# Nanobody design against a Bdelloidea Novel toxin 21 domain-containing protein

Target sequence: MANRTSRPRMREDEAEELIVAQGYRKTNMRLHGRSVYYNPQKPNNIQYITYDVDGHNGGVWKAGNKKWAENGGRSASRSGTYDENLNKIGD

Starting nanobody (numbered sequentially, not by an antibody scheme): QVQLQESGGGLVQAGGSLRLSCTVSGRTSDRYALGWFRQAAGKGREFVAAMVWNVNVTYHTDSVKGRFTISKDSAKNTMYLQMNSLKPEDTAVYYCAHKARLYRLKRESLYENWGQGTQVTVSS

A model of the two together, with the target as the first chain:
């Protein structure tokens, strides 16, 4: 099937709708000009997320812990890139 | 050219259960939303529940949370609404609806395709 080469990237407004439905709340934090969302009920490594501007391999979110979010999204400890279901799909 | 067919409605006593089905046919995008809406006699059509196809996100209106569960069978292109602990106020025509944009999933006016509806009647 042609869909094996790529999927249409989920739009930012759609991704935000879905992540709020999963219990994330918008914070006052910004990473590269985009809002950071937070959910304390999630595992530590995905408690903080921001929309993945590059969208490589169909990624929707960059995610990490509080330290990652406070360090401008730069950290050896960053969790990775995630799809719309919060499945890890890359670093 | 999305087509929707509801089934599973009927008459049931208060406290009982029903499962509604919505079968989707025609061309769909890779991701889309399906919703359940209901309309009681003399009232407007109201949001009940919704899901996003191929994303683990569901929505329910407050009055049905804990009683109604939305689910799917991807092999049959079918969404379900399991309705438990039914009350007389759940009596309505239940509609399945489709929209391609994954935005404002509770907003009736943004759904593009609708089924014909199935009657659910809950007697006391």
């Amino acid at each position: 099937m042609a869909n094996r080469t790529s999927r249409p990237r989920m739009r930012e407004d759609e991704a935000e709708e879905l992540i709020v439905a999963q219990g994330y709340r918008k914070t006052n934090m910004r990473l590269h000009g985009r809002s950071v969302y937070y959910n304390p009920q999630k595992p530590n490594n995905i408690q903080y997320i921001t929309y993945d501007v590059d969208g490589h391999n169909g990624g929707v979110w960059k995610a990490g812990n509080k330290k990652w979010a406070e360090n401008g999204g730069r950290s050896a400890s960053r969790s990775g890139t995630y799809d719309e279901n919060l499945n890890k799909i890359g670093d | 050219q999305v087509q929707l067919q509801e089934s599973g409605g009927g008459l049931v006593q208060a406290g009982g259960s029903l499962r509604l089905s919505c079968t989707v046919s025609g061309r769909t995008s890779d991701r889309y939303a399906l919703g359940w809406f209901r309309q009681a006699a003399g009232k407007g059509r109201e949001f009940v529940a919704a899901m996003v196809w191929n994303v683990n996100v569901t929505y329910h209106t407050d009055s049905v949370k804990g009683r109604f569960t939305i689910s799917k069978d991807s092999a049959k292109n079918t969404m379900y609404l399991q309705m438990n602990s039914l009350k007389p106020e759940d009596t309505a025509v239940y509609y399945c609806a489709h929209k391609a944009r994954l935005y404002r999933l509770k907003r009736e006016s943004l759904y593009e395709n609708w089924g014909q509806g199935t009657q659910v009647t809950v007697s006391s």

All structures and outcomes here are computed predictions, and none has been tested experimentally.

## Round 1: Val52 to Arg, Leu102 to Val

The predicted verdict on Val52 to Arg in CDR2 with Leu102 to Val in CDR3 was greatly reduced binding. In the parent, Val52 grazed the target's Leu18, while Leu102 lay against the target's Glu14 and hydrogen-bonded to it through the backbone. The variant could not be placed reliably. A long, charged arginine may have suited the nonpolar Leu18 poorly, and valine has less reach than leucine.

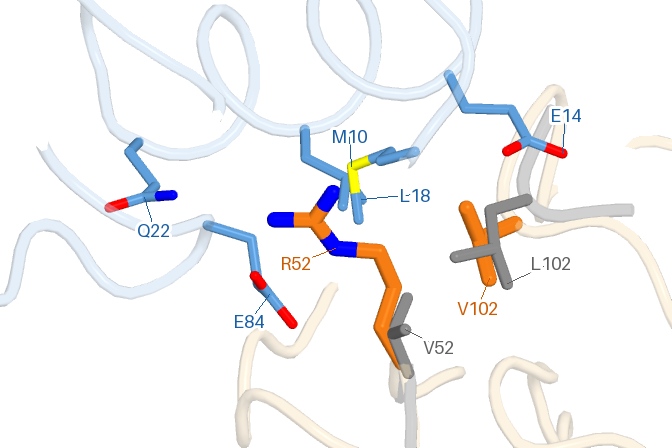
Leu102 to Val and Val52 to Arg overlaid on the parent's pose near target Glu14 and Leu18, with old side chains gray, new ones orange and target residues blue. Here and below, any dashes link polar atoms that lie close in one sampled model; the text goes by what most predictions agree on, which may be fewer bonds.

## Round 2: Arg31 to Pro, Arg101 to Ser

Arg31 to Pro in CDR1 with Arg101 to Ser in CDR3 was computed to be highly unfavorable for binding. Arg31 had touched the target's Met10, hydrogen-bonded to its Pro8 backbone and formed a salt bridge with Glu84. Arg101 had bridged to the target's Asp13 and Glu14. Each also sat near a target arginine (Arg7 and Arg11, respectively), but losing the salt bridges probably outweighed any relief from repulsion.

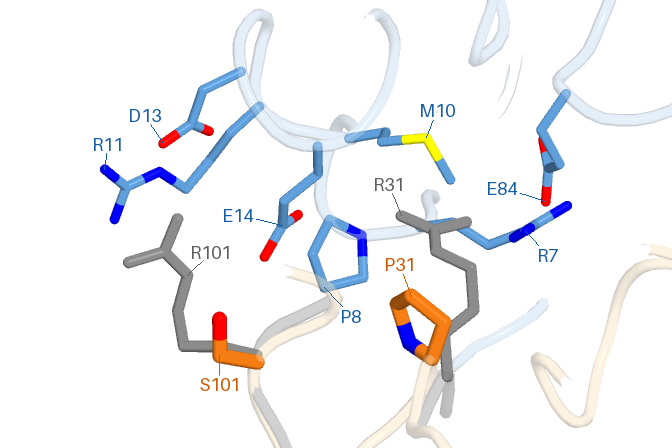
Arg31 to Pro and Arg101 to Ser overlaid on the parent's pose near target Met10, Asp13, Glu14 and Glu84.

## Round 3: Arg101 to Asn, Leu102 to Glu

Arg101 to Asn with Leu102 to Glu appeared very detrimental to modelled binding. No dependable binding geometry emerged. The pair removed a positive charge and added a negative one where CDR3 had faced the target's Asp13 and Glu14, plausibly turning attraction into repulsion.

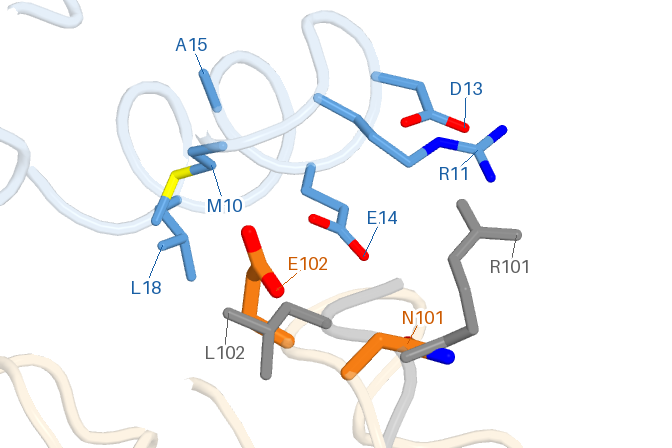
Arg101 to Asn and Leu102 to Glu overlaid on the parent's pose near target Asp13 and Glu14.

## Round 4: Asp30 to Ser, Arg31 to Asn, Leu110 to Asp

The variant with Asp30 to Ser, Arg31 to Asn and Leu110 to Asp was set against the parent, and its predicted binding was far inferior. Its placement was uncertain. Asp30 in CDR1 had only brushed the target's Arg7, and Leu110 in CDR3 had no consistent contact. Suspicion therefore fell on Asn31, which is shorter than arginine and cannot form a salt bridge with the target's Glu84.

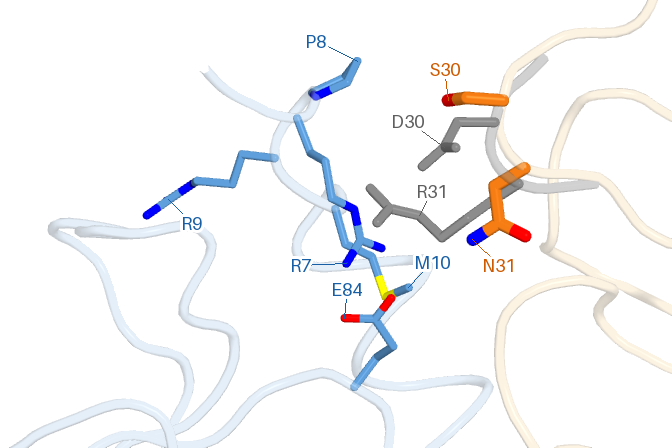
Arg31 to Asn and Asp30 to Ser overlaid on the parent's pose near target Arg7, Met10 and Glu84.

## Round 5: Val57 to Gln, Leu102 to Tyr, Tyr103 to Gly

After Val57 to Gln, Leu102 to Tyr and Tyr103 to Gly, the binder was predicted to bind much more loosely. Val57 in CDR2 had rested on the target's Leu18 and Gln22, and Leu102 and Tyr103 on its Glu14 and Asp13. Three contacts along one helix were altered at once, and the model found no convincing arrangement. Glycine both removes a side chain and may loosen the loop.

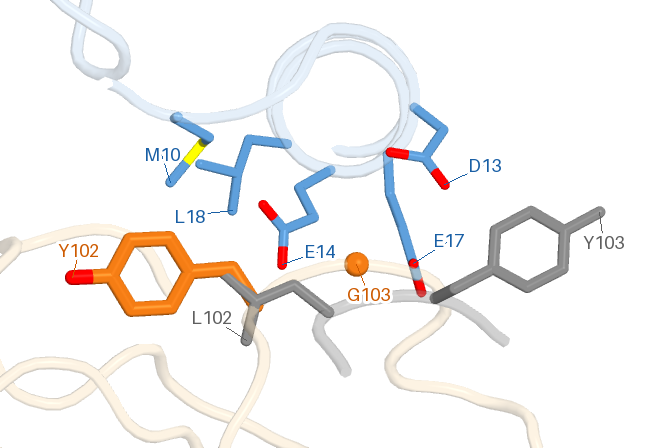
Leu102 to Tyr and Tyr103 to Gly near target Asp13, Glu14 and Leu18.

## Round 6: Tyr59 to Ile, Leu102 to Tyr

Tyr59 to Ile with Leu102 to Tyr was expected to weaken binding. The ring of Tyr59 in CDR2 had covered the target's Ala21, which isoleucine may have been too short to reach. Tyrosine may also have fitted poorly in leucine's place beside the target's Glu14, though the pose was too uncertain to confirm either idea.

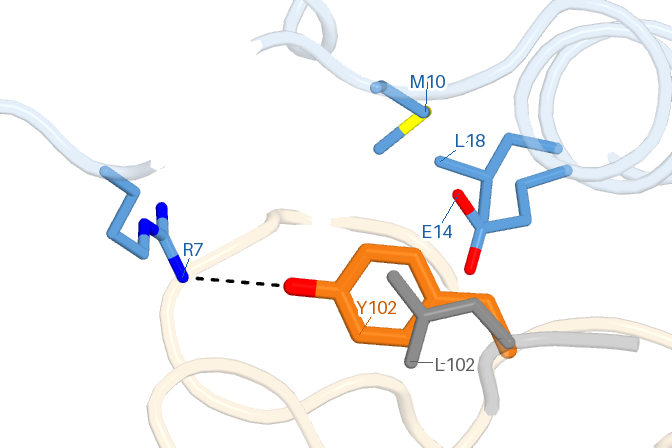
Leu102 to Tyr near target Met10, Glu14 and Leu18.

## Round 7: Asp30 to Thr, Arg31 to Tyr, Tyr103 to Arg

The predicted verdict on Asp30 to Thr, Arg31 to Tyr and Tyr103 to Arg was greatly improved binding, and this variant became the parent. Thr30 settled against the target's Pro8. Tyr31 gave up arginine's salt bridge and its bond to Pro8, but lay against the target's Met10 and Glu84 and hydrogen-bonded to the latter, without placing a positive charge near Arg7.

Where Tyr103 had touched only the target's Asp13, Arg103 stretched across Asp13, Glu14 and Glu17, forming salt bridges with the first and last. Those acids line one face of a helix, a natural partner for a long cationic side chain. The binder's Arg101 and Leu102 also gained packing against Glu14 and Leu18, respectively. No single mutation could be credited.

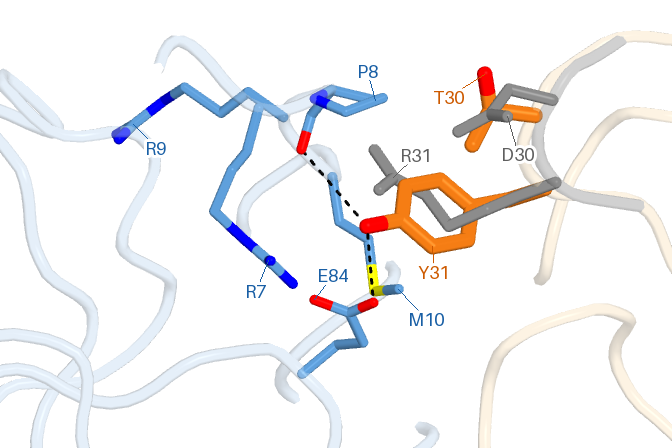
Arg31 to Tyr and Asp30 to Thr near target Arg7, Pro8, Met10 and Glu84.

## Round 8: Val55 to Thr, Arg101 to Tyr, Arg104 to Tyr

Val55 to Thr, Arg101 to Tyr and Arg104 to Tyr together were computed to be strongly unfavorable for binding. Val55 in CDR2 had nestled against the target's Leu18 and Glu84, and the backbone of Arg104 had hydrogen-bonded to its Glu17. The new complex was poorly defined. Stripping two positive charges from CDR3, including the one paired with the target's Asp13 and Glu14, was a likely cause.

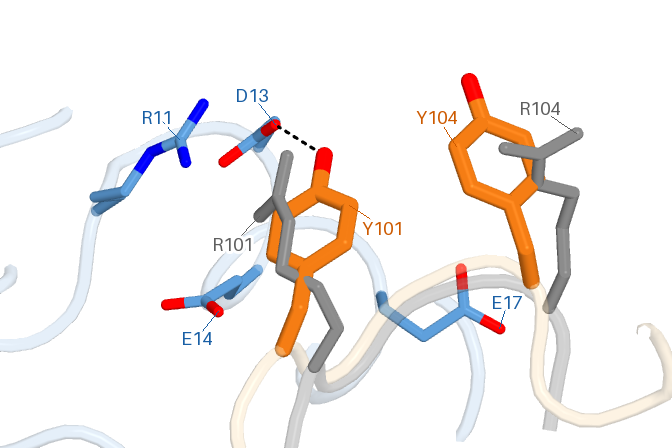
Arg101 to Tyr and Arg104 to Tyr near target Asp13, Glu14 and Glu17.

## Round 9: Thr30 to Ser, Tyr31 to Asn, Arg103 to Tyr

Thr30 to Ser, Tyr31 to Asn and Arg103 to Tyr appeared highly detrimental to predicted binding. The variant had no trustworthy pose. Smaller side chains now stood where CDR1 had met the target's Pro8, Met10 and Glu84, and neutral Tyr103 could not form salt bridges with its Asp13 and Glu17.

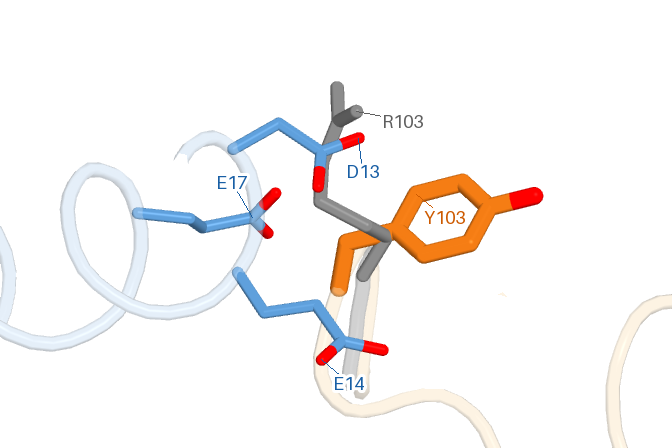
Arg103 to Tyr overlaid on the parent's pose near target Asp13, Glu14 and Glu17.

## Round 10: Tyr31 to Ala, Val57 to Ile

Set against the parent, the variant with Tyr31 to Ala and Val57 to Ile had far inferior modelled binding. It could not be positioned with confidence. Isoleucine added just one carbon beside the target's Gln22, whereas alanine removed the ring and hydroxyl that had engaged its Met10 and Glu84, making position 31 the likelier cause.

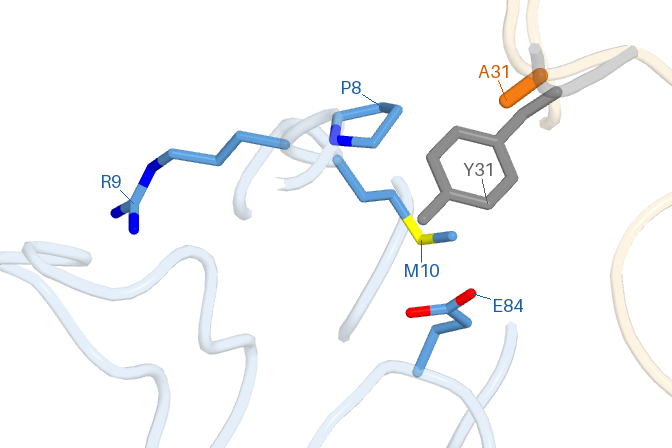
Tyr31 to Ala overlaid on the parent's pose near target Met10 and Glu84.

## Round 11: Ala100 to Arg, Arg104 to Asn

After Ala100 to Arg and Arg104 to Asn, both in CDR3, the binder was predicted to hold much more loosely. Ala100 had skimmed the target's Glu14, while Arg100 sat near its like-charged Arg11. Asn104 lost the backbone bond to the target's Glu17, which engaged the binder's Arg101 and Leu102 instead. Asn54 gained contact with the target's Arg7, but Tyr31 let go of Glu84 and Val52 of Leu18. The whole binder seemed to have shifted.

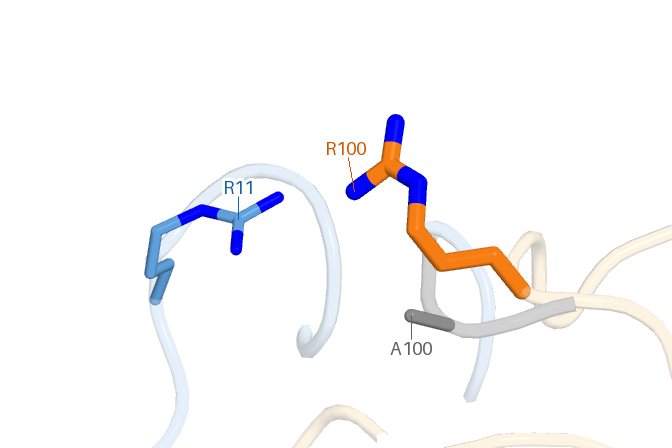
Ala100 to Arg near target Arg11.

## Round 12: Tyr59 to Leu, Arg104 to Lys

Tyr59 to Leu with Arg104 to Lys was expected to weaken binding. Lys104 kept both the positive charge and the backbone hydrogen bond to the target's Glu17. Leu59, however, made only glancing contact with the target's Ala21, suggesting that this small residue is better covered by a long aromatic side chain.

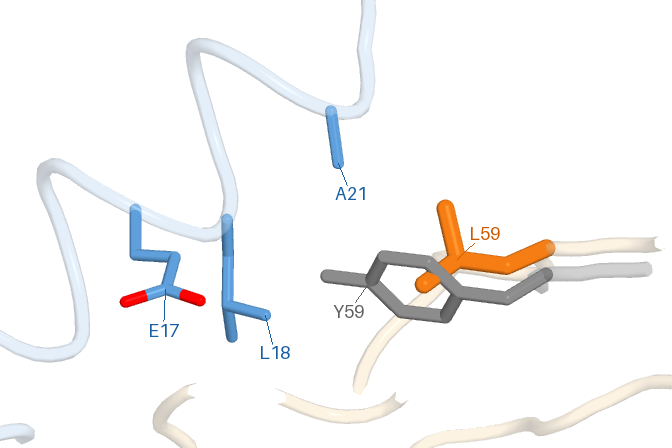
Tyr59 to Leu near target Leu18 and Ala21.

## Round 13: Tyr31 to Ala, Val52 to Pro, Leu105 to Asp

The computed verdict on Tyr31 to Ala, Val52 to Pro and Leu105 to Asp was sharply reduced binding. No credible pose remained. Besides the loss of the Tyr31 ring, proline may have distorted CDR2 where Val52 had pressed against the target's Leu18. Aspartate also put a negative charge in CDR3 where Leu105 had lightly touched the target's Glu17 and Leu18.

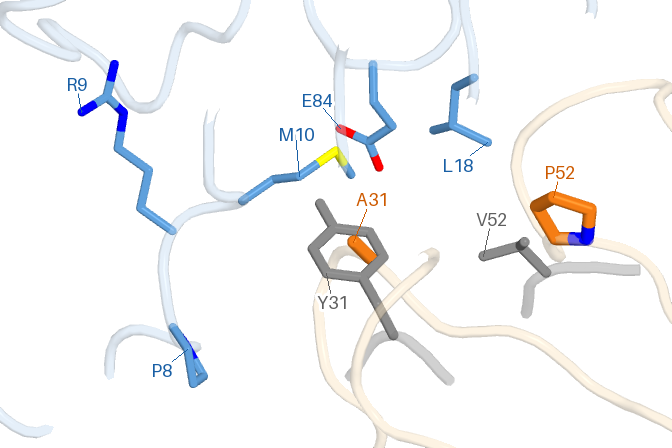
Tyr31 to Ala and Val52 to Pro near target Met10, Leu18 and Glu84.

## Round 14: Thr30 to Trp, Ala100 to Arg

Thr30 to Trp with Ala100 to Arg was predicted to be favorable for binding, and both mutations passed into the new parent. Trp30 kept the contact with the target's Pro8 and extended it to Arg7. A broad indole ring suits both proline and arginine side chains. Arg100, like alanine before it, only grazed the target's Glu14, so the contacts pointed to Trp30, although it was never tried alone. Arg100 by itself was thus unlikely to explain round 11.

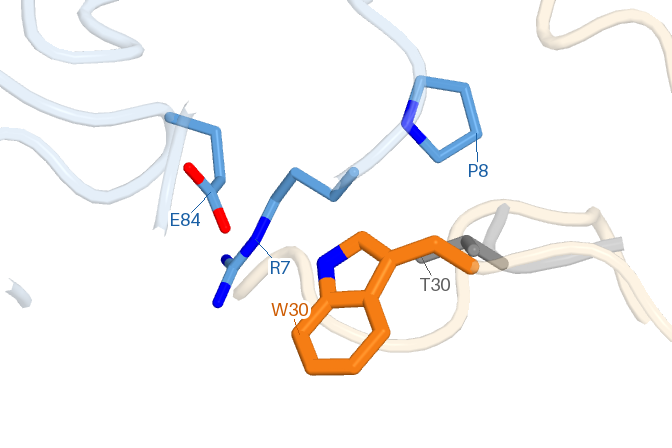
Thr30 to Trp near target Arg7 and Pro8.

## Round 15: Val57 to Asn, Leu102 to Trp

Val57 to Asn with Leu102 to Trp appeared severely detrimental to modelled binding. Val57 had only skirted the target's Leu18, Ala21 and Gln22, but Leu102 had fitted among its Met10, Glu14 and Leu18. The variant's position was unresolved. Taken with the earlier valine, glutamate and tyrosine variants, this suggested that the site needs leucine's size and nonpolar shape.

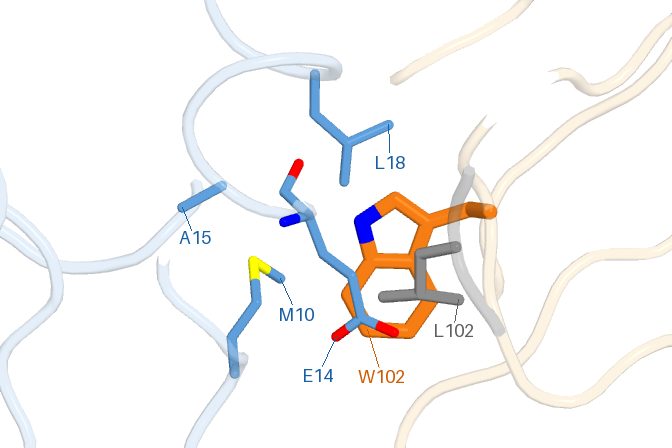
Leu102 to Trp overlaid on the parent's pose near target Met10, Glu14 and Leu18.

## Round 16: Tyr31 to Asp, Asn56 to His

The variant with Tyr31 to Asp and Asn56 to His was compared with the parent, and its predicted binding was far inferior. It could not be docked reliably. Aspartate replaced a hydrogen-bond donor to the target's Glu84 with a potentially repelling charge. In CDR2, histidine may have disturbed Asn56's close fit and backbone bond to the target's Asn85.

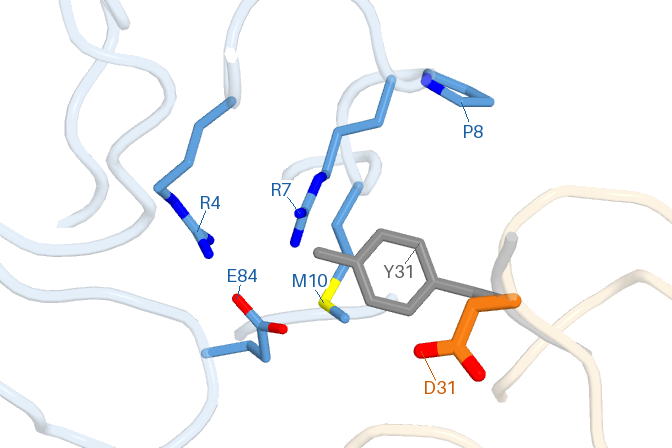
Tyr31 to Asp overlaid on the parent's pose near target Met10 and Glu84.

## Round 17: Asn54 to Phe, Arg100 to Asn, Arg103 to Met

After Asn54 to Phe, Arg100 to Asn and Arg103 to Met, the binder was expected to bind far more loosely. Phe54 in CDR2 retained the backbone bond to the target's Asn85, and Asn100 stayed marginal at its Glu14. Met103 still spanned the target's Asp13, Glu14 and Glu17 but formed no salt bridges, suggesting that charge mattered beyond shape. The binder's Leu102 also lost contact with Met10, while Val57 gained packing against Leu18.

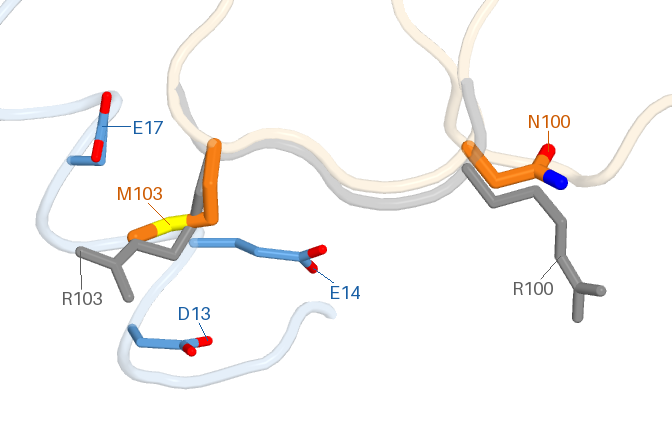
Arg103 to Met and Arg100 to Asn near target Asp13, Glu14 and Glu17.

## Round 18: Val52 to Ala, Val57 to Tyr

Val52 to Ala with Val57 to Tyr was expected to weaken binding greatly. Ala52 no longer reached the target's Leu18, which Tyr57 now leaned against. Val55 picked up the target's Met10, but Leu102 lost both Met10 and Leu18, and Asn54 lost its bond to Asn85. Redistributing bulk around Leu18 apparently unseated neighbouring contacts.

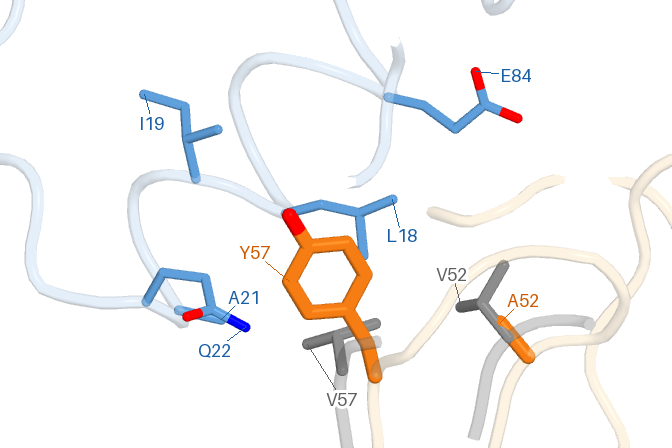
Val57 to Tyr and Val52 to Ala near target Leu18, Ala21 and Gln22.

## What the predictions favor

The best design came from round 14 and carried Asp30 to Trp, Arg31 to Tyr, Ala100 to Arg and Tyr103 to Arg. Its predicted binding was far better than the starting design's, with moderate confidence in the interface.

Final sequence: QVQLQESGGGLVQAGGSLRLSCTVSGRTSWYYALGWFRQAAGKGREFVAAMVWNVNVTYHTDSVKGRFTISKDSAKNTMYLQMNSLKPEDTAVYYCAHKRRLRRLKRESLYENWGQGTQVTVSS

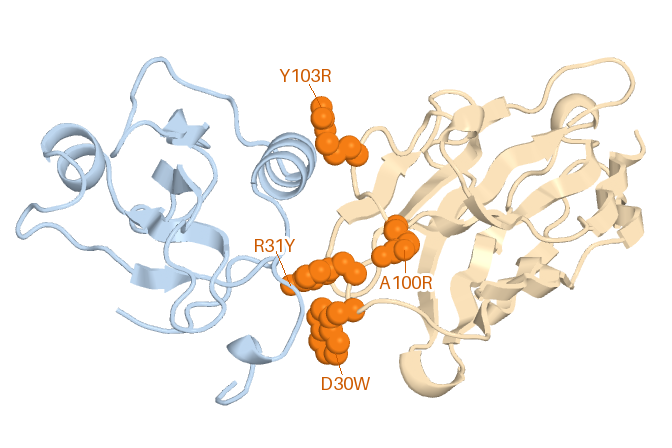
The final complex, with the target pale blue, the binder pale orange and side chains that differ from the start as orange spheres.

Every round combined mutations, so preferences at single positions remain inferences. The predictions favored positive charge against the target's acidic helix, with binder Arg101 and Arg103 pairing with Asp13, Glu14 and Glu17, and the backbone at 104 bonding to Glu17. Around the target's Met10 and Leu18 they favored modest nonpolar side chains: Leu102, Val52 and Val55. Aromatics suited the edges, with Trp30 on the target's Arg7 and Pro8, Tyr31 on Met10 and Glu84, and Tyr59 on Ala21. The backbones at binder positions 54 and 56 held the target's Asn85.

The predictions argued against neutralizing positions 101 or 103, adding acids near the target's acids, shortening 31 or 59, and changing the size of Val52 or Leu102.